Our target is bacterial pyridoxamine 5'-phosphate oxidase, and our binder is a nanobody.

Here is the target: MATLTPAMQKFIGENLCLIATVNKDCHPNVAPKGTFRVLDEKNLAYAEIYGQLTYQNLLANPYVCVVAVNRQERAMVRCSGLAEIVTAGQLYDEMAAQVEKKGLPRPQAVVKIALTEVRSSKV

And here is the starting design: QVQLVESGGGLVQAGGSLRLSCAASRRTVIIHDMAWFRQAPGKEREFVAKIRSFDGSTTYGDSVKGRFTISRDKGKNTVYLQMDSLKPEDTAVYYCAAAAPRVTDVRESLFAYWGQGTQVTVSS

Predicted complex (target, then binder):
């Protein structure tokens, strides 16, 4: 069971998120995604603009781990979940508009992550 | 990894029926959606049908809607395509495909796993 507390939601919203993905052969990749946002207590999303390695990994394997870290507070929140590839609809339109407002191309997709495990801790 | 193997292709007269099967094996990753695509000679590959693992919901391409039915067995390891009222323009290689994540679209680029294809030929 995985539900973000309000404190975890605030922490994720205020800090850069890194997403870990794996390919078909279990080779890992970690990438920062500056467009991560909390959708609700059980879901995160980010805009996949260029469709590079992270995205290609997700097409083959939807398991992800997302971490947000704050060095000054020596704290982190880590989430595990399953990716959904969203290419149309209200969520896509809203996030695409935000990305375009910043002068970036329309995303290839919005990646929505349904959380299966969450944890906060000190580092 | 996922291995997809199609079967059930062949030659059939117009107006006839065929049933294709796709067995998924060697599953080391979760599969949320399974689909059929087809490619006729000299044409681009086109979407035929998709079934969502989570709730069994289905989506069909316009050219086959009402004539083809996608379904799955209760074990969810085999997906079927029942093709009725076949026409010569249905002649193609039919491919089984699988998407690991849930996908909201039917574009072939969203499907990471593909079978080798099975030939369906509909004669006049």
């Amino acid at each position: 069971m995985a539900t973000l507390t309000p404190a975890m939601q605030k922490f994720i919203g205020e800090n850069l998120c890194l997403i870990a993905t794996v390919n078909k052969d279990c080779h890992p990749n970690v990438a920062p995604k500056g467009t991560f946002r909390v959708l609700d207590e059980k879901n995160l999303a980010y805009a996949e603009i260029y469709g590079q390695l992270t995205y290609q990994n997700l097409l083959a394997n939807p398991y992800v781990c997302v971490v947000a870290v704050n060095r000054q507070e020596r704290a982190m929140v880590r989430c595990s979940g399953l990716a959904e590839i969203v290419t149309a609809g209200q969520l896509y339109d809203e996030m695409a508009a935000q990305v375009e407002k910043k002068g970036l191309p329309r995303p290839q997709a919005v990646v929505k992550i349904a959380l299966t495990e969450v944890r906060s801790s000190k580092v | 990894q996922v291995q997809l193997v199609e079967s059930g292709g062949g030659l059939v007269q117009a107006g006839g029926s065929l049933r294709l099967s796709c067995a998924a094996s060697r599953r080391t990753v979760i599969i949320h959606d399974m689909a059929w695509f087809r490619q006729a000679p000299g044409k681009e590959r086109e979407f035929v049908a998709k079934i969502r693992s989570f709730d069994g919901s289905t989506t069909y391409g316009d050219s086959v809607k009402g004539r083809f039915t996608i379904s799955r067995d209760k074990g969810k390891n085999t997906v079927y395509l029942q093709m009725d009222s076949l026409k010569p323009e249905d002649t193609a290689v039919y491919y089984c495909a699988a998407a690991a994540p849930r996908v909201t679209d039917v574009r072939e680029s969203l499907f990471a796993y593909w079978g080798q294809g099975t030939q369906v030929t509909v004669s006049s």

Every structure and outcome we discuss is computed, with a model's rating of the interface standing in for any measurement. Numbering runs sequentially along each chain, without an antibody scheme.

Let's see how the nanobody sits. In its CDR3 loop, Arg102 and Thr104 hydrogen-bond backbone to backbone with Ile85, on a target strand. Ala100, Pro101, Ala112 and Tyr113 gather around the target's helical Leu58, Leu59 and Ala60. From CDR1, Val29 and Ile30 cover target Asn61, Pro62 and Tyr63. This is our first working design, and a candidate replaces it only by outscoring it.

## Candidate 1: P101I

We begin with P101I, and predicted affinity is far lower. The binder's proline nestles against target Leu58, Leu59 and Ile85; with isoleucine, the model cannot place the binder reliably. Both residues are hydrophobic, so the ring's shape or its restraint on the backbone probably matters.

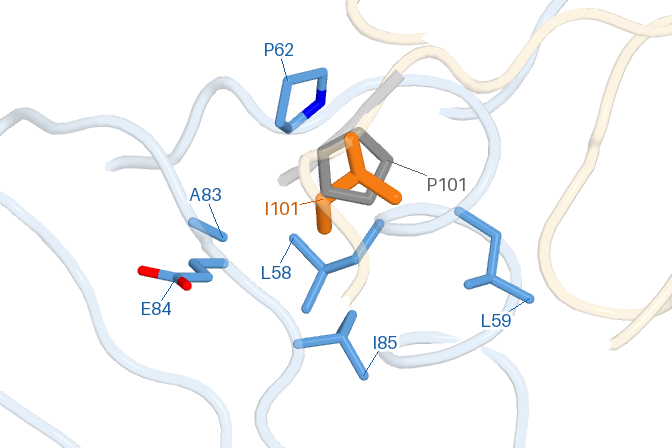
P101I is shown near target Leu58, Leu59 and Ile85, with the old side chain gray, the new one orange and target residues blue. Only one of the repeated predictions is pictured each time, with dashes for its possible hydrogen bonds; the text goes by what most predictions agree on, which may be fewer bonds.

## Candidate 2: A100L

A100L is predicted to weaken binding. The binder's alanine rests against target Ala60 and Pro62, whereas the leucine version has no dependable placement. There may be too little room for a branched side chain.

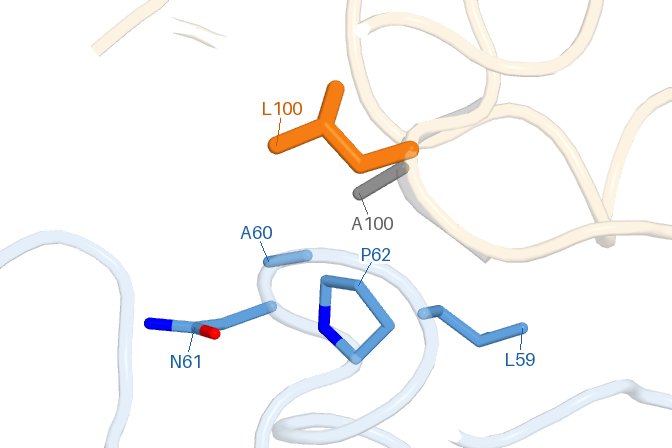
A100L appears beside target Leu59 through Pro62.

## Candidate 3: Y113N

Y113N is far inferior by the score. The binder's tyrosine lies against target Lys24 and Ala60 and hydrogen-bonds to the Ala60 backbone. With asparagine the arrangement becomes uncertain, perhaps because it lacks the reach for that bond.

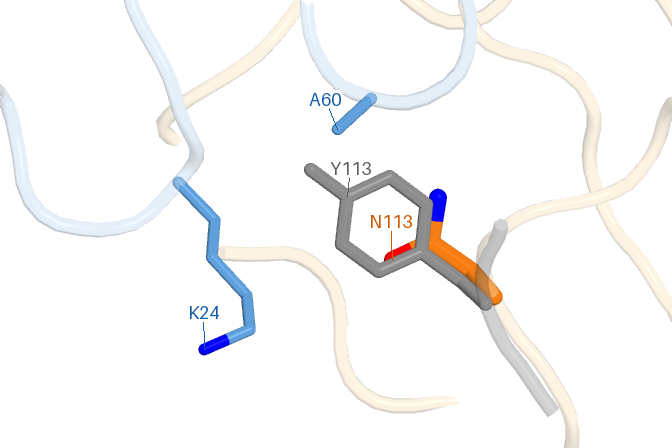
Y113N is drawn with target Lys24 and Ala60.

## Candidate 4: A100S and P101Y

Together, A100S and P101Y give much lower predicted affinity. A hydroxyl arrives where the binder meets target Ala60 and Pro62, and a large aromatic replaces the proline against Leu58, Leu59 and Ile85. No convincing complex emerges. Candidate 1 makes the proline's loss a suspect, but we cannot separate the effects.

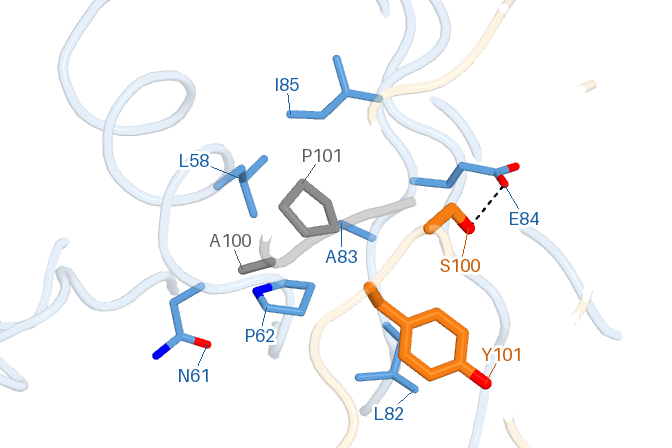
A100S and P101Y appear near target Leu58, Pro62 and Ile85.

## Candidate 5: I30L, D105Y and Y113H

Combining I30L, D105Y and Y113H is predicted to weaken binding greatly. Originally, Ile30 touches target Pro62 and Tyr63, Asp105 hydrogen-bonds to target Thr87, and Tyr113 holds target Ala60. The new binder's position is unresolved, and any of these changes could be responsible.

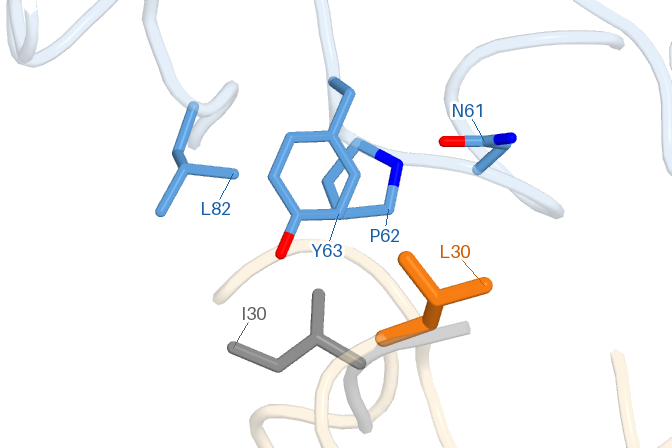
I30L is shown with target Asn61, Pro62, Tyr63 and Leu82.

## Candidate 6: A112E

With A112E, predicted affinity is far lower. The binder's alanine touches target Ala60, and its backbone hydrogen-bonds to target Lys24. You might expect glutamate to pair with that lysine, but the model finds no trustworthy fit. Burying a charge beside the nonpolar helix residues may be costly.

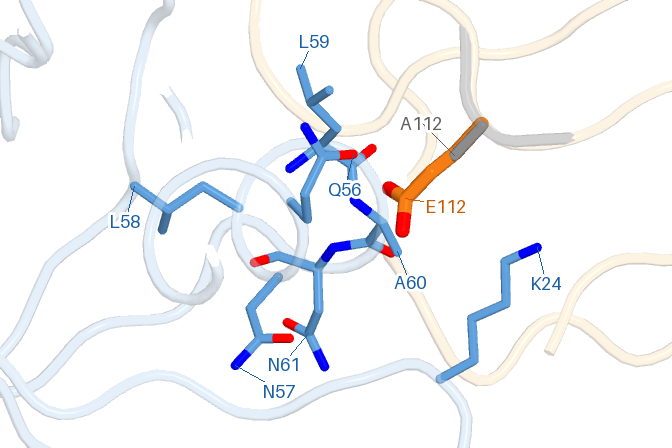
A112E is laid onto the earlier design's pose, near target Lys24, Leu59 and Ala60.

## Candidate 7: A100G and T104P

The pair A100G and T104P is much inferior by the score. Glycine removes the methyl facing target Ala60 and Pro62, while proline replaces a threonine that hydrogen-bonds to target Ile85 and Thr87. The resulting complex is uncertain. Proline has no backbone NH to donate, so broken strand pairing is plausible, though neither change is tested alone.

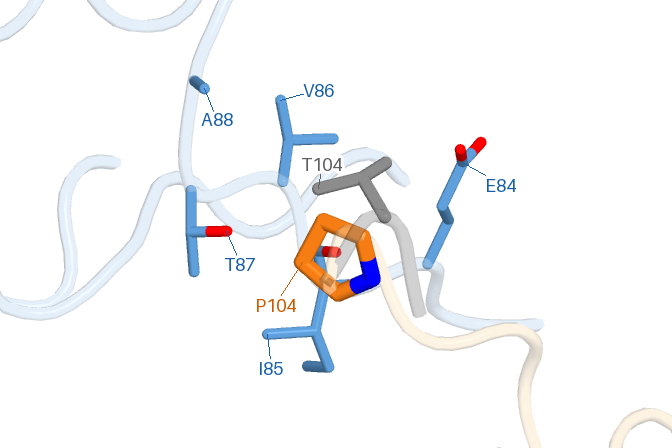
T104P is overlaid on the earlier design's pose, along target Glu84 through Ala88.

## Candidate 8: A112F

A112F leaves predicted affinity about the same. Phenylalanine lies against target Lys24, Leu59 and Ala60, but the backbone hydrogen bond to Lys24 disappears, as does binder Tyr113's contact with that lysine. Gains and losses may cancel, and we keep alanine. Since a ring fits, glutamate's problem is more likely charge than size.

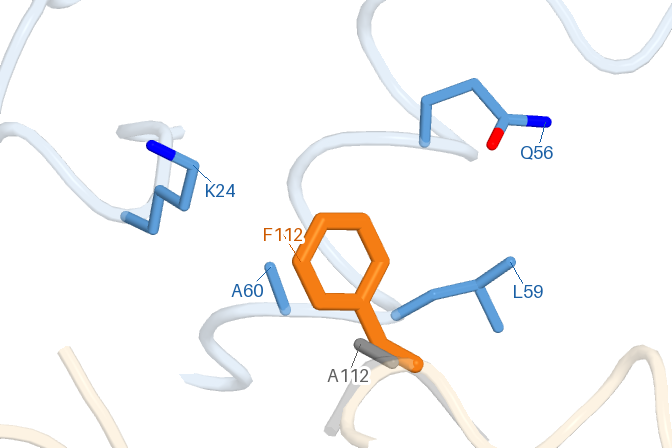
A112F appears with target Lys24, Gln56, Leu59 and Ala60.

## Candidate 9: R102H, R107T and Y113F

Now take R102H, R107T and Y113F, which are predicted to weaken binding sharply. The binder's Arg102 leans on target Glu84 and its Arg107 on target Thr87, and both replacements are shorter. Phenylalanine lacks the hydroxyl with which Tyr113 bonds to target Ala60. With no reliable new structure, we cannot say which loss counts.

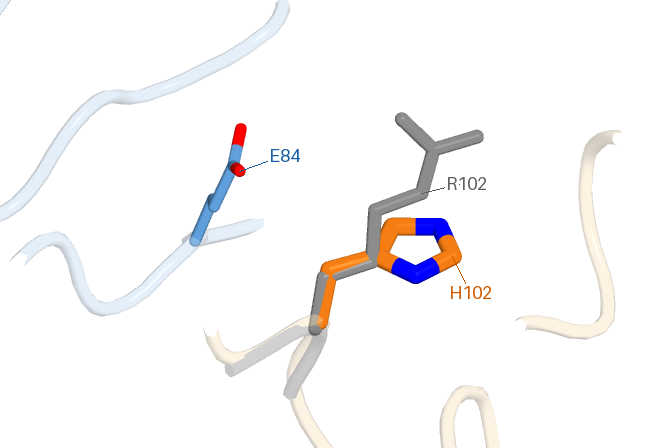
R102H is shown beside target Glu84.

## Candidate 10: D105G

D105G is predicted to strengthen binding. The binder's aspartate hydrogen-bonds to target Thr87, while glycine only grazes it, so these contacts don't explain the gain. Perhaps glycine's flexibility lets the loop settle more comfortably along the strand. We carry D105G into the working design.

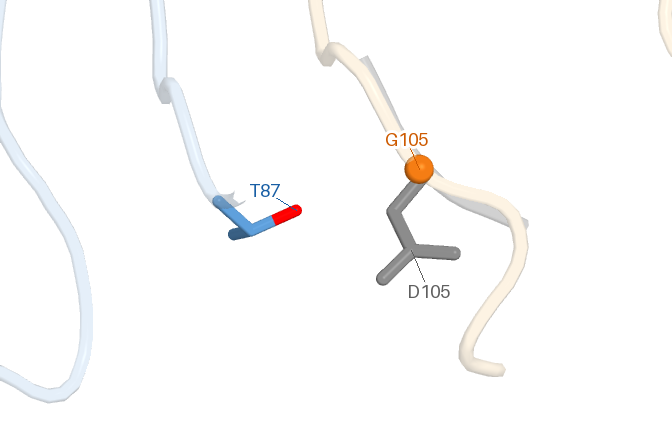
D105G is drawn with target Thr87.

## Candidate 11: P101Y, T104K and Y113N

P101Y, T104K and Y113N leave predicted affinity far lower than our new working design's. There, Pro101 touches target Leu59 and Ile85, Thr104 engages target Ile85 through Thr87, and Tyr113 bonds to target Ala60. The model can no longer seat the binder with confidence. P101Y and Y113N have each featured in a large loss already, so lysine's own effect is unknown.

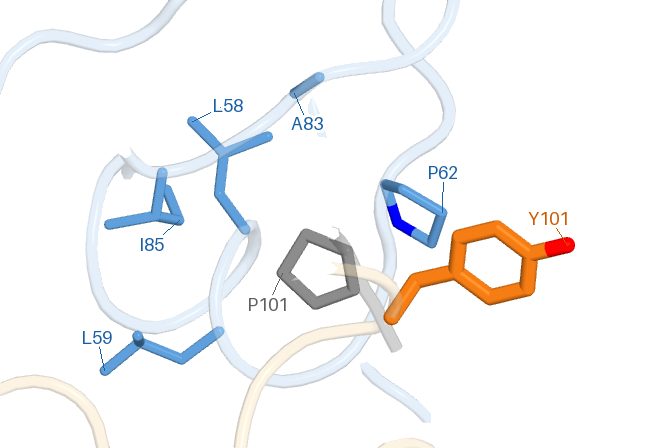
P101Y appears near target Leu58, Leu59 and Ile85.

## Candidate 12: S109I

By the score, S109I is far inferior. The binder's serine merely brushes target Leu59, yet isoleucine leaves the whole placement in doubt. That faint contact explains little; a bulky, branched residue might distort CDR3 itself.

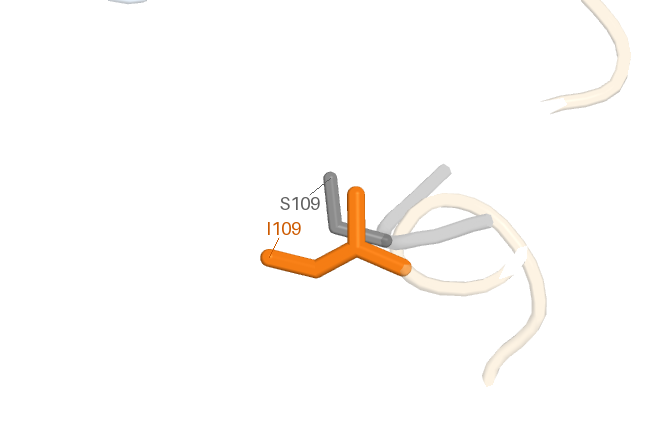
S109I is shown with no target residue close enough to draw.

## Candidate 13: V29P and R107E

With V29P and R107E, predicted affinity is essentially unchanged. Binder position 29 trades packing against target Asn61 for a glancing touch on Tyr63. Position 107, by now only skimming target Thr87 and Gln108, still skims Thr87 with its charge reversed. Both positions seem peripheral, and neither change is kept.

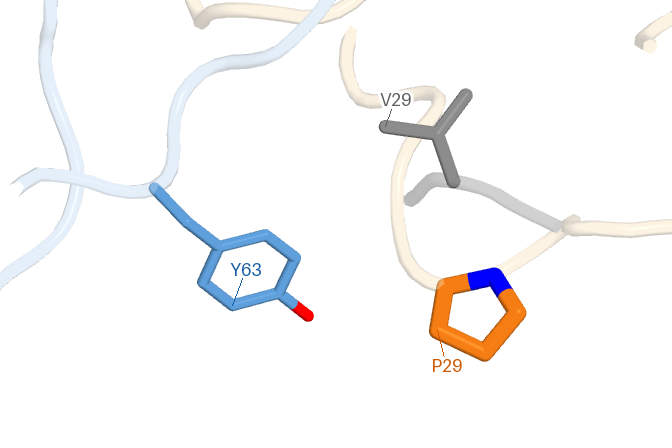
V29P appears near target Tyr63, with the old binder laid onto the new pose.

## Candidate 14: I30P, A100G and V103L

I30P, A100G and V103L together give higher predicted affinity. The binder's Pro30 keeps the contacts with target Pro62 and Tyr63, and Leu103, like valine, meets target Ile85. Gly100 exchanges packing against target Ala60 and Pro62 for a backbone-to-backbone hydrogen bond with Leu59, possibly because glycine can approach the helix more closely.

No single change earns the credit, and all three join the working design. This also points toward T104P as the likelier trouble in candidate 7.

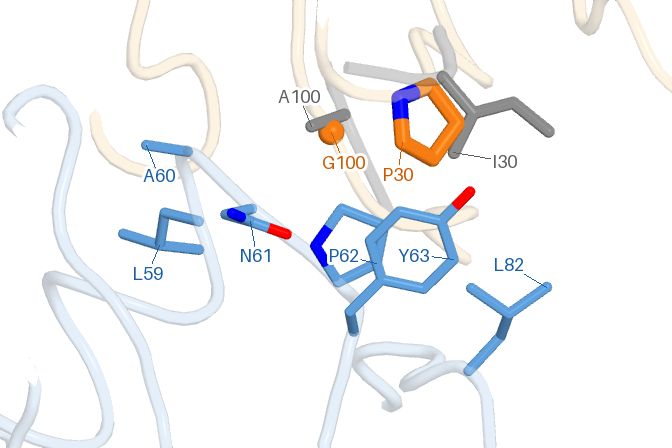
A100G and I30P are shown with target Leu59 through Tyr63 and Leu82.

## Candidate 15: D33E and R107A

D33E with R107A is superior by the score, and we keep both. Neither binder position makes steady contact with the target before or after, so contacts offer no explanation. A longer acid in CDR1 and one fewer positive charge in CDR3 might act through loop shape or electrostatics.

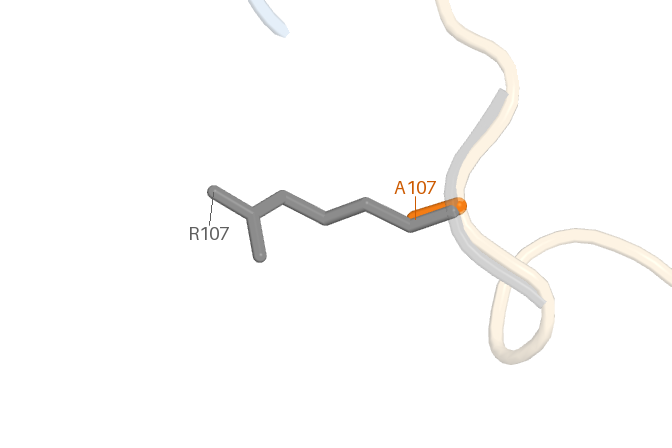
R107A is shown without target residues, none being near enough to draw.

## The resulting design

Candidate 15 is our best overall: QVQLVESGGGLVQAGGSLRLSCAASRRTVPIHEMAWFRQAPGKEREFVAKIRSFDGSTTYGDSVKGRFTISRDKGKNTVYLQMDSLKPEDTAVYYCAAAGPRLTGVAESLFAYWGQGTQVTVSS

It carries I30P, D33E, A100G, V103L, D105G and R107A. Its predicted affinity is far higher than the starting design's, although the modelled interface is only moderately confident.

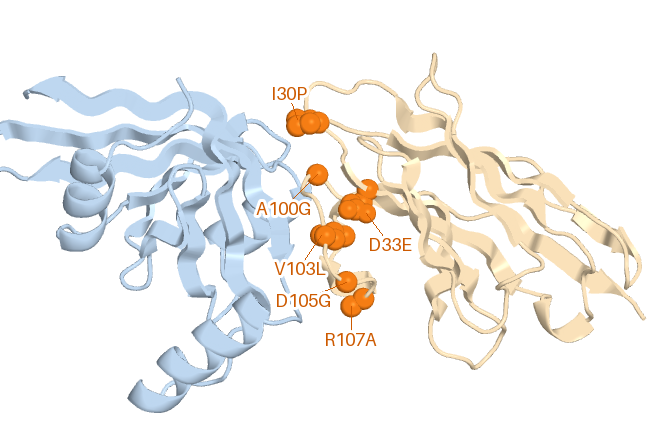
The whole final complex shows the target in pale blue and the binder in pale orange, with side chains that differ from the start as orange spheres.

So what does this target want? The predictions favor a CDR3 that pairs its backbone with target Ile85 through Arg102 and Thr104, with threonine also reaching Val86 and Thr87. They favor proline at binder position 101 against the hydrophobic Leu58, Leu59 and Ile85, and tyrosine at 113 to bond with the target's Ala60 backbone. Single changes support those last two preferences most directly.

Around that core, they favor a tiny residue at binder position 100, glycine at 105, and nonpolar side chains at 30 and 103, facing the target's Pro62–Tyr63 patch and Ile85 respectively. Glu33 and Ala107 are favored as a pair, for unclear reasons. They argue against bulk at 100, isoleucine at 109, a negative charge at 112 and, probably, any change that interrupts the backbone pairing at 104.